# Side-chain changes in a nanobody against a cyanobacterial dehydratase

The target is a putative pterin-4-alpha-carbinolamine dehydratase from Cyanophyceae: MAQLLSATEIQEKVGQLSGWHLEGKEIRCQKTFKDFVEAIAWVNKLVEPAEAAGHHPDITISYNKVIVSLTTHDAGGLTELDFDLATVISSL

The starting binder is a nanobody (VHH) of 125 residues: QVQLQESGGGLVQAGGSLRLSCTTSGFDSRRLYLSWFRQAPGEEREFVGAIVERFGAIYYADSVKGRFTISRDNAKNTFYLQMNSLKTEDTAVYYCAAARLSTANILSAESQQYWGQGTQVTVSS

The site is largely helical and mixes nonpolar and charged side chains. In the binder's CDR2 loop, R54 pairs with target D84, F55 lies against a mostly nonpolar patch, and Y59 reaches the target's C-terminus. CDR3 contributes L101, S102, T103, I106 and L107. Numbering is sequential along each chain and follows no antibody scheme. All complexes are modeled, so every binding outcome drawn from them is a prediction, not a measurement.

## S102H

S102H, in CDR3, gives a large predicted loss against the starting design. Serine hydrogen-bonds to target T87 through its backbone, whereas the histidine variant cannot be placed reliably. Since histidine offers the same backbone groups, its bulk is the likelier problem.

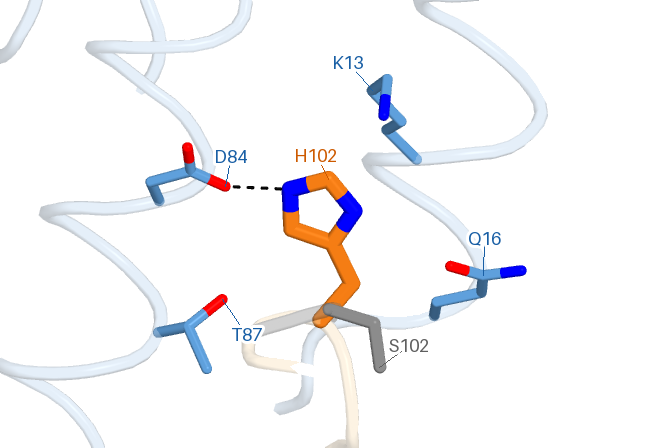
S102H near target K13, Q16, D84 and T87, with the old side chain gray, the new one orange and target residues blue. These views use one predicted model apiece and draw its polar contacts as dashes; the text counts only contacts that most of the models share.

## E53V

The CDR2 change E53V is predicted to weaken binding greatly. The glutamate has no stable contact with the target, so contacts do not explain why the variant's binding mode becomes uncertain. An effect on loop shape is possible.

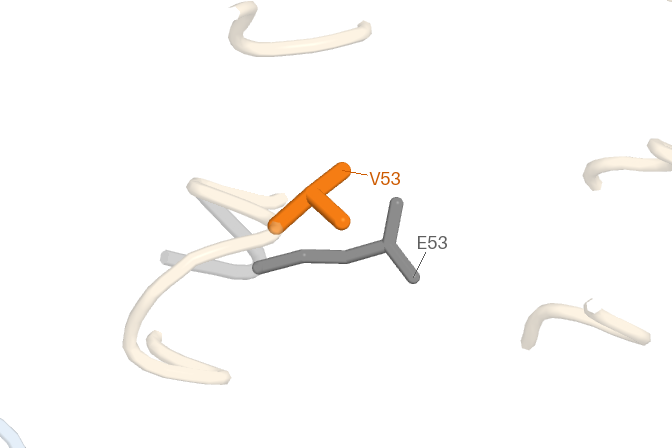
E53V overlaid on the earlier pose, with no target residue close enough to draw.

## Y59K

Y59K, also in CDR2, comes out far behind in the prediction. Tyrosine hydrogen-bonds to the backbone of target V88 and rests against target S91 and L92. Lysine yields no dependable complex, perhaps because a flexible, charged chain replaces neither the ring's surface nor its rigidly positioned hydroxyl.

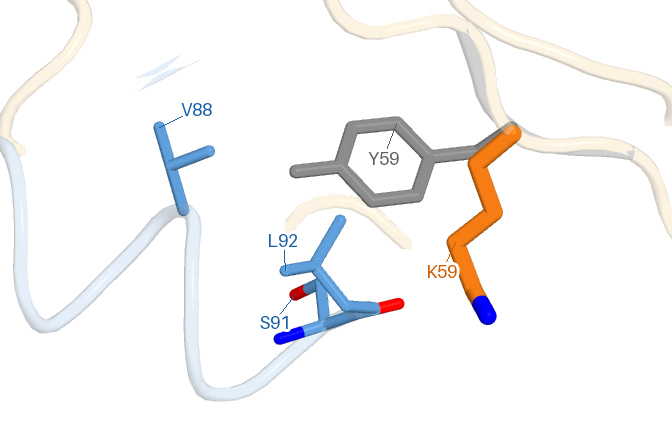
Y59K overlaid on the earlier pose, beside target V88, S91 and L92.

## G56R

With G56R in CDR2 comes a large predicted gain, and this design becomes the running best. Glycine only grazes target E48 and A52, while arginine forms a salt bridge with the first and lies against the second. Its long chain and positive tip appear well matched to a small nonpolar residue beside an acid.

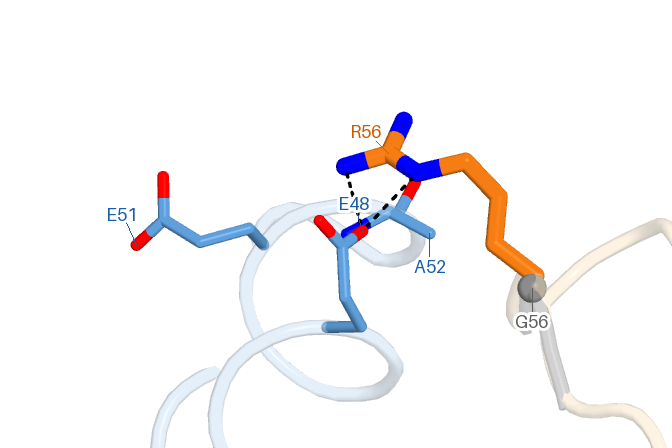
G56R with target E48, E51 and A52.

## R54N and L101R

Made on the G56R design, R54N and L101R are together predicted to be very damaging. They remove a CDR2 salt bridge to target D84 and a CDR3 leucine that touches target D84 and V88, and no reliable arrangement results. Either losing the charge pair or putting a charge near valine could be responsible.

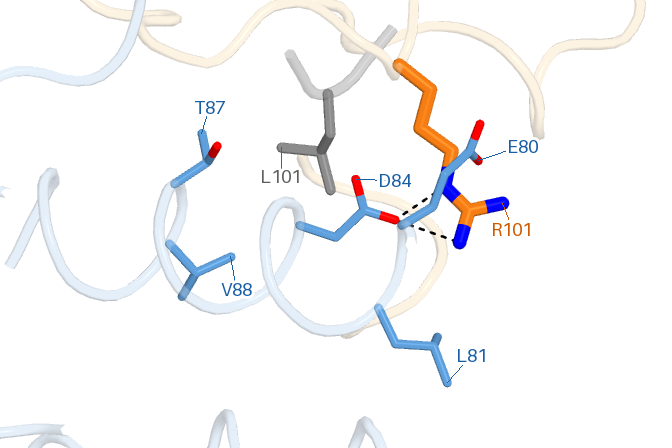
L101R with target E80, L81, D84, T87 and V88.

## S102G

S102G is predicted to be tolerated, about level with the running best, and is not carried forward. Glycine keeps the backbone hydrogen bond to target T87, although binder L101 loses target V88, and binder T103 loses its bond to target Q16 and contact with target L17. Set beside S102H, this suggests that small size matters more here than the hydroxyl.

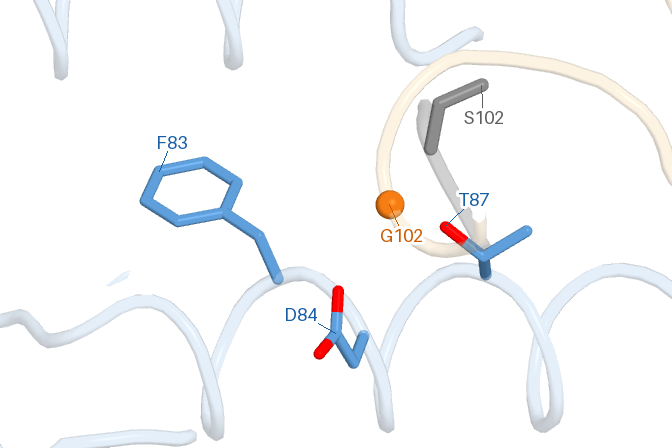
S102G with target F83, D84 and T87.

## R54F

On its own, R54F brings a large predicted loss. Phenylalanine cannot reproduce the salt bridge to target D84, and the binder's placement becomes doubtful. The position seems to need charge, which bulk does not replace.

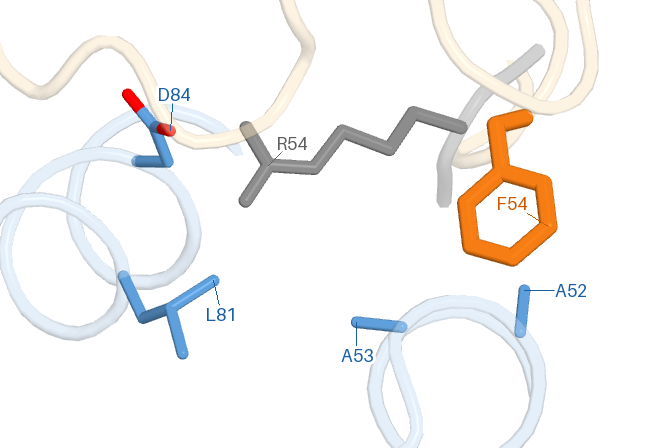
R54F with target A52, A53, L81 and D84.

## R31T and F55Y

Combining R31T in CDR1 with F55Y in CDR2 is predicted to weaken binding sharply. Binder R31 has no persistent contact, whereas F55 nestles among target P49, A53, L81, D84, L85 and V88. The variant has no trustworthy pose. Burying a hydroxyl in this patch may be costly, but the two changes cannot be separated.

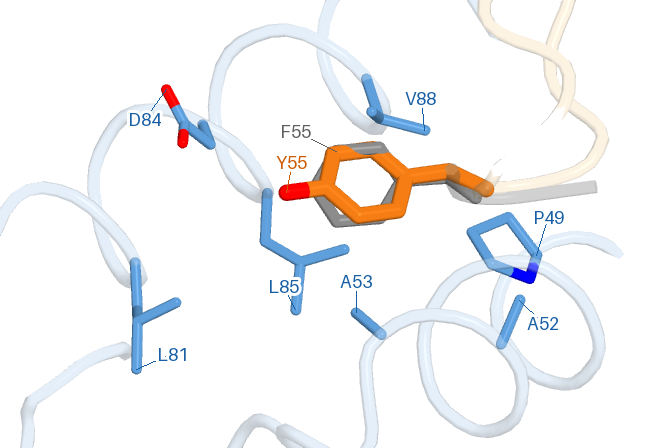
F55Y with target P49, A52, A53, L81, D84, L85 and V88.

## F55Y and L101F

Paired with L101F, F55Y again falls far behind in the prediction. Both original side chains touch target D84 and V88, and enlarging them leaves the complex unresolved. The repeated loss casts suspicion on tyrosine, though crowding by the new CDR3 ring could contribute.

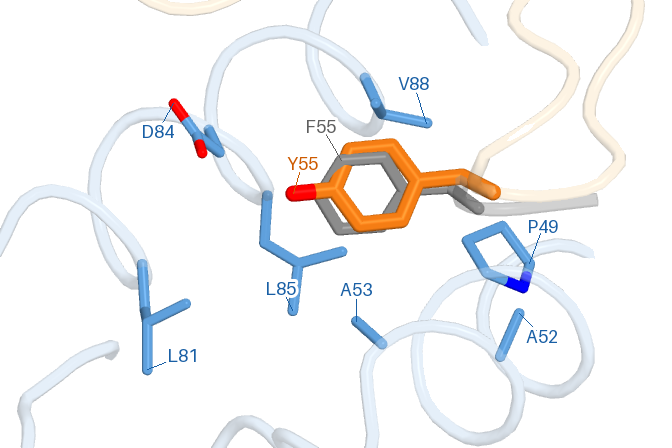
F55Y amid target P49, A52, A53, L81, D84, L85 and V88.

## F55K

F55K alone is predicted to be severely damaging. The ring that covers the patch around target L85 and V88 is gone, and no convincing pose remains. Lysine probably fills the space poorly and pays a penalty for burying its charge.

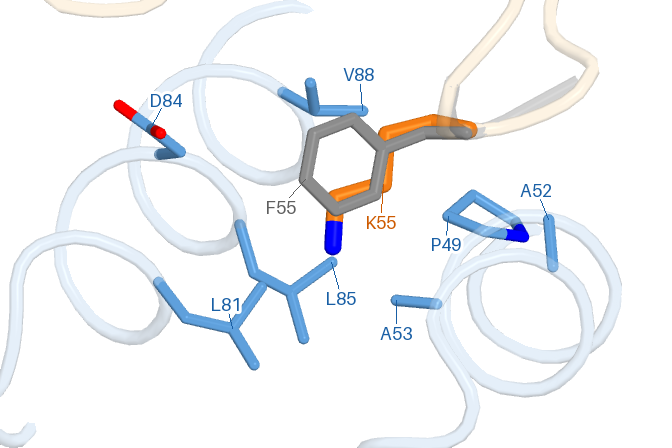
F55K overlaid on the earlier pose, among target P49, A52, A53, L81, D84, L85 and V88.

## F55R and L101F

A large predicted loss follows F55R with L101F. Both residues that share target D84 and V88 are again replaced, and their new contacts cannot be assigned. The result fits a patch that disfavors charge at binder position 55, although L101F may share the blame.

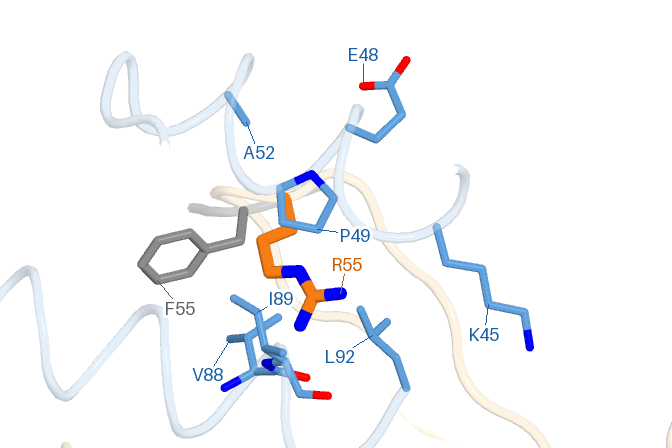
F55R overlaid on the earlier pose, with target K45, E48, P49, A52, V88, I89 and L92.

## Y59A

Y59A is predicted to weaken binding greatly. Alanine still touches target S91 but gives up target L92 and the backbone bond to target V88. CDR3 also loses contacts: binder L101 with target D84, S102 with target T87, and T103 with target F83. Tyrosine may therefore help seat the wider interface.

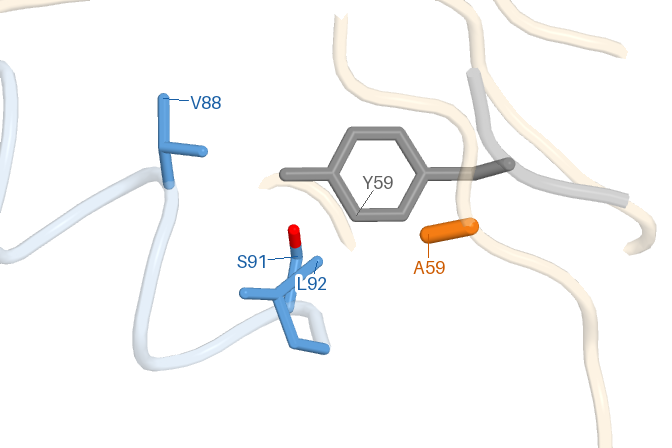
Y59A with target V88, S91 and L92.

## A57V

In CDR2, A57V is predicted to be advantageous, and it joins G56R in the running best. Alanine only brushes target V88, while valine sits against both target P49 and V88. The added methyl groups plausibly extend the nonpolar cover provided by binder F55.

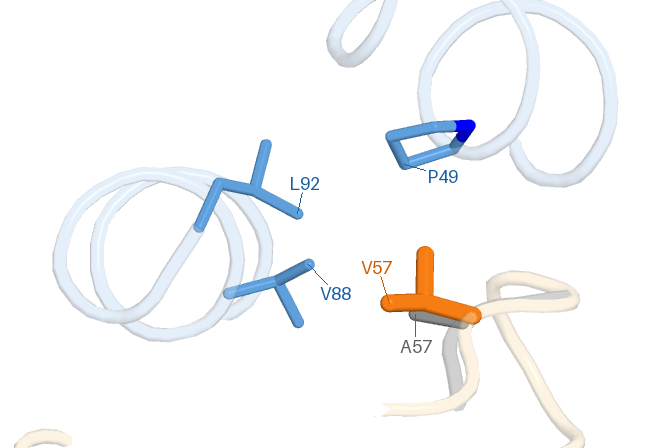
A57V with target P49, V88 and L92.

## R100Y and T103V

The CDR3 changes R100Y and T103V come out ahead in the prediction, and both are carried forward. Binder R100 forms a salt bridge with target E80, whereas tyrosine finds no lasting partner. Valine retains threonine's contacts with target K13, Q16, L17 and F83, losing the hydrogen bond to Q16 but bonding through its backbone to target T87. Binder L101 also gains target T87, and binder S102 hydrogen-bonds to target K13. A better-seated loop may outweigh the lost polar contacts, but neither change can be credited alone.

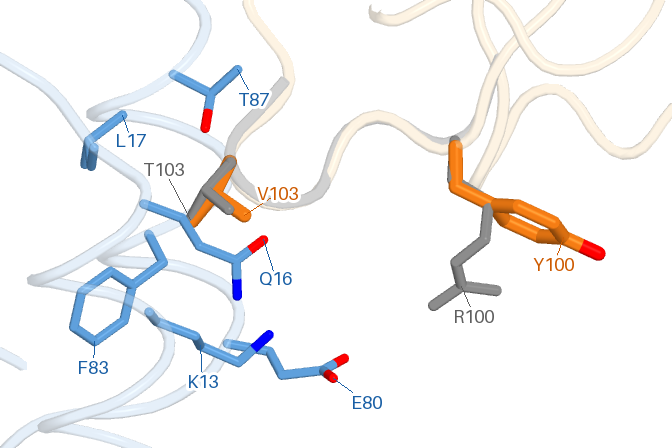
T103V and R100Y with target K13, Q16, L17, E80, F83 and T87.

## L101H and I106D

Against the new running best, L101H with I106D gives a large predicted loss. In CDR3, leucine touches target D84, T87 and V88, and isoleucine touches target T87 and S91. The variant cannot be positioned with confidence, possibly because polar replacements are costly to shield from water here.

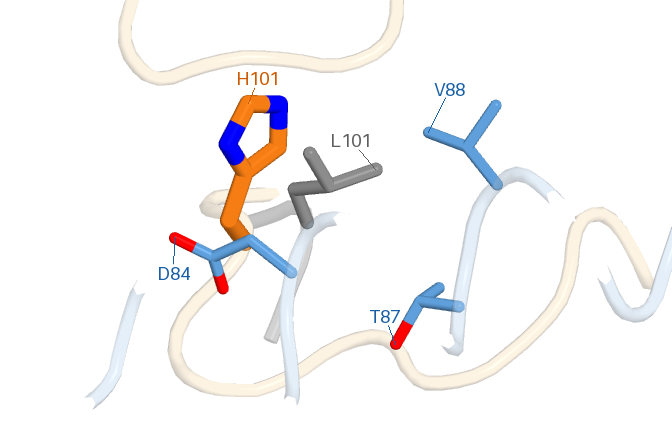
L101H overlaid on the earlier pose, beside target D84, T87 and V88.

## R54Q and N105E

R54Q and the CDR3 change N105E are jointly predicted to be very damaging. Glutamine merely skims target A52 and D84, without arginine's salt bridge. Glutamate loses asparagine's faint contact with target S91, and binder S102 loses its bond to target K13. The missing bridge is the likeliest cause, given the other losses at position 54, though the added acid may matter too.

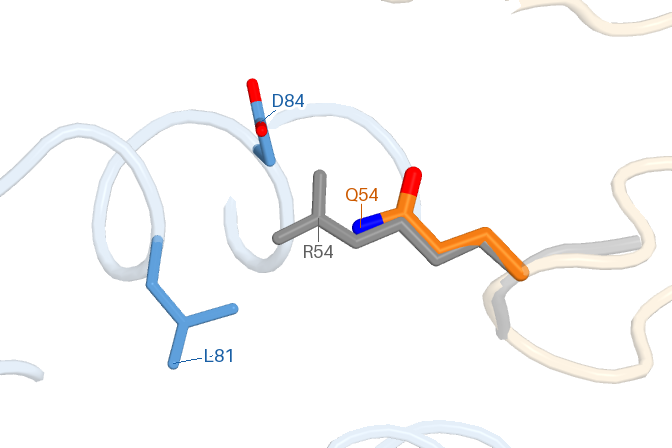
R54Q with target L81 and D84.

## A99G and N105L

The design with A99G and N105L, both in CDR3, lands far behind in the prediction. Position 99 has no stable target contact before or after, and position 105 gives up only a light touch on target S91. Elsewhere, binder L101 leaves target T87 and V88, and binder S102 loses its bond to target K13. This suggests a disturbed loop, for which either change could account.

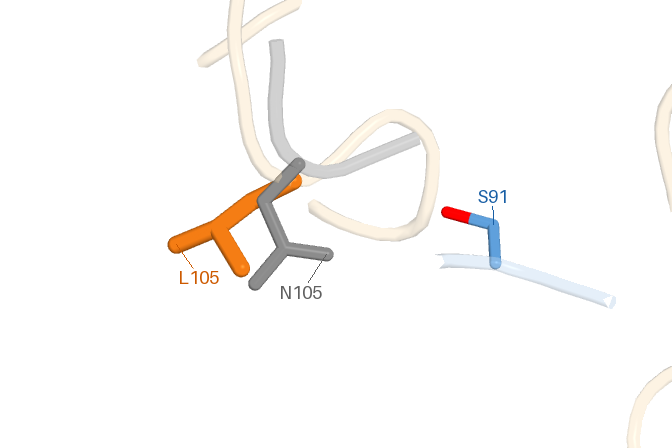
N105L with target S91.

## The resulting design and what the target favors

The best design overall carries G56R, A57V, R100Y and T103V. Its interface is modeled with confidence, and it shows a large predicted gain over the start.

Its sequence is: QVQLQESGGGLVQAGGSLRLSCTTSGFDSRRLYLSWFRQAPGEEREFVGAIVERFRVIYYADSVKGRFTISRDNAKNTFYLQMNSLKTEDTAVYYCAAAYLSVANILSAESQQYWGQGTQVTVSS

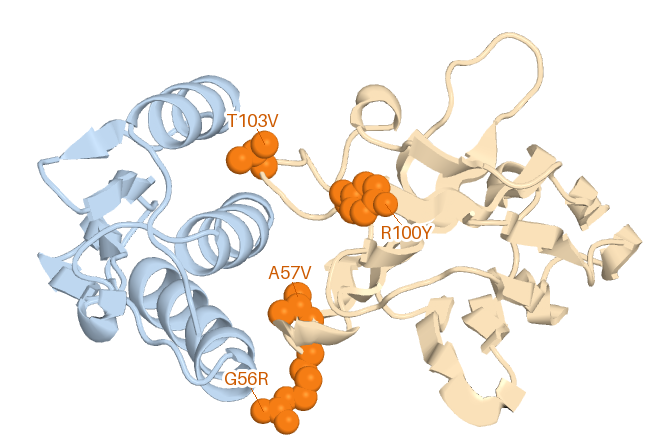
The final complex, with the target pale blue, the binder pale orange and side chains that differ from the start as orange spheres.

The predictions favor a CDR2 with a nonpolar center flanked by positive charges. Binder F55 and V57 cover the patch around target P49 and V88, while binder R54 and R56 pair with target D84 and E48, respectively. Binder Y59 supplies both a ring and a hydrogen bond near the target's C-terminus.

In CDR3, they favor aliphatic side chains at 101, 103, 106 and 107, lying along target F83 to S91, and a small residue at 102. Support for binder V103 comes only together with Y100.

They argue against removing the charge at binder position 54, replacing the ring at 55 or 59 with lysine, trimming 59, or placing histidine at 102. Tyrosine at 55 and polar or aromatic residues at 101 also look unfavorable, though only paired changes test them. Finally, binder positions with little or no target contact, such as 53, 99 and 105, should not be assumed free to vary.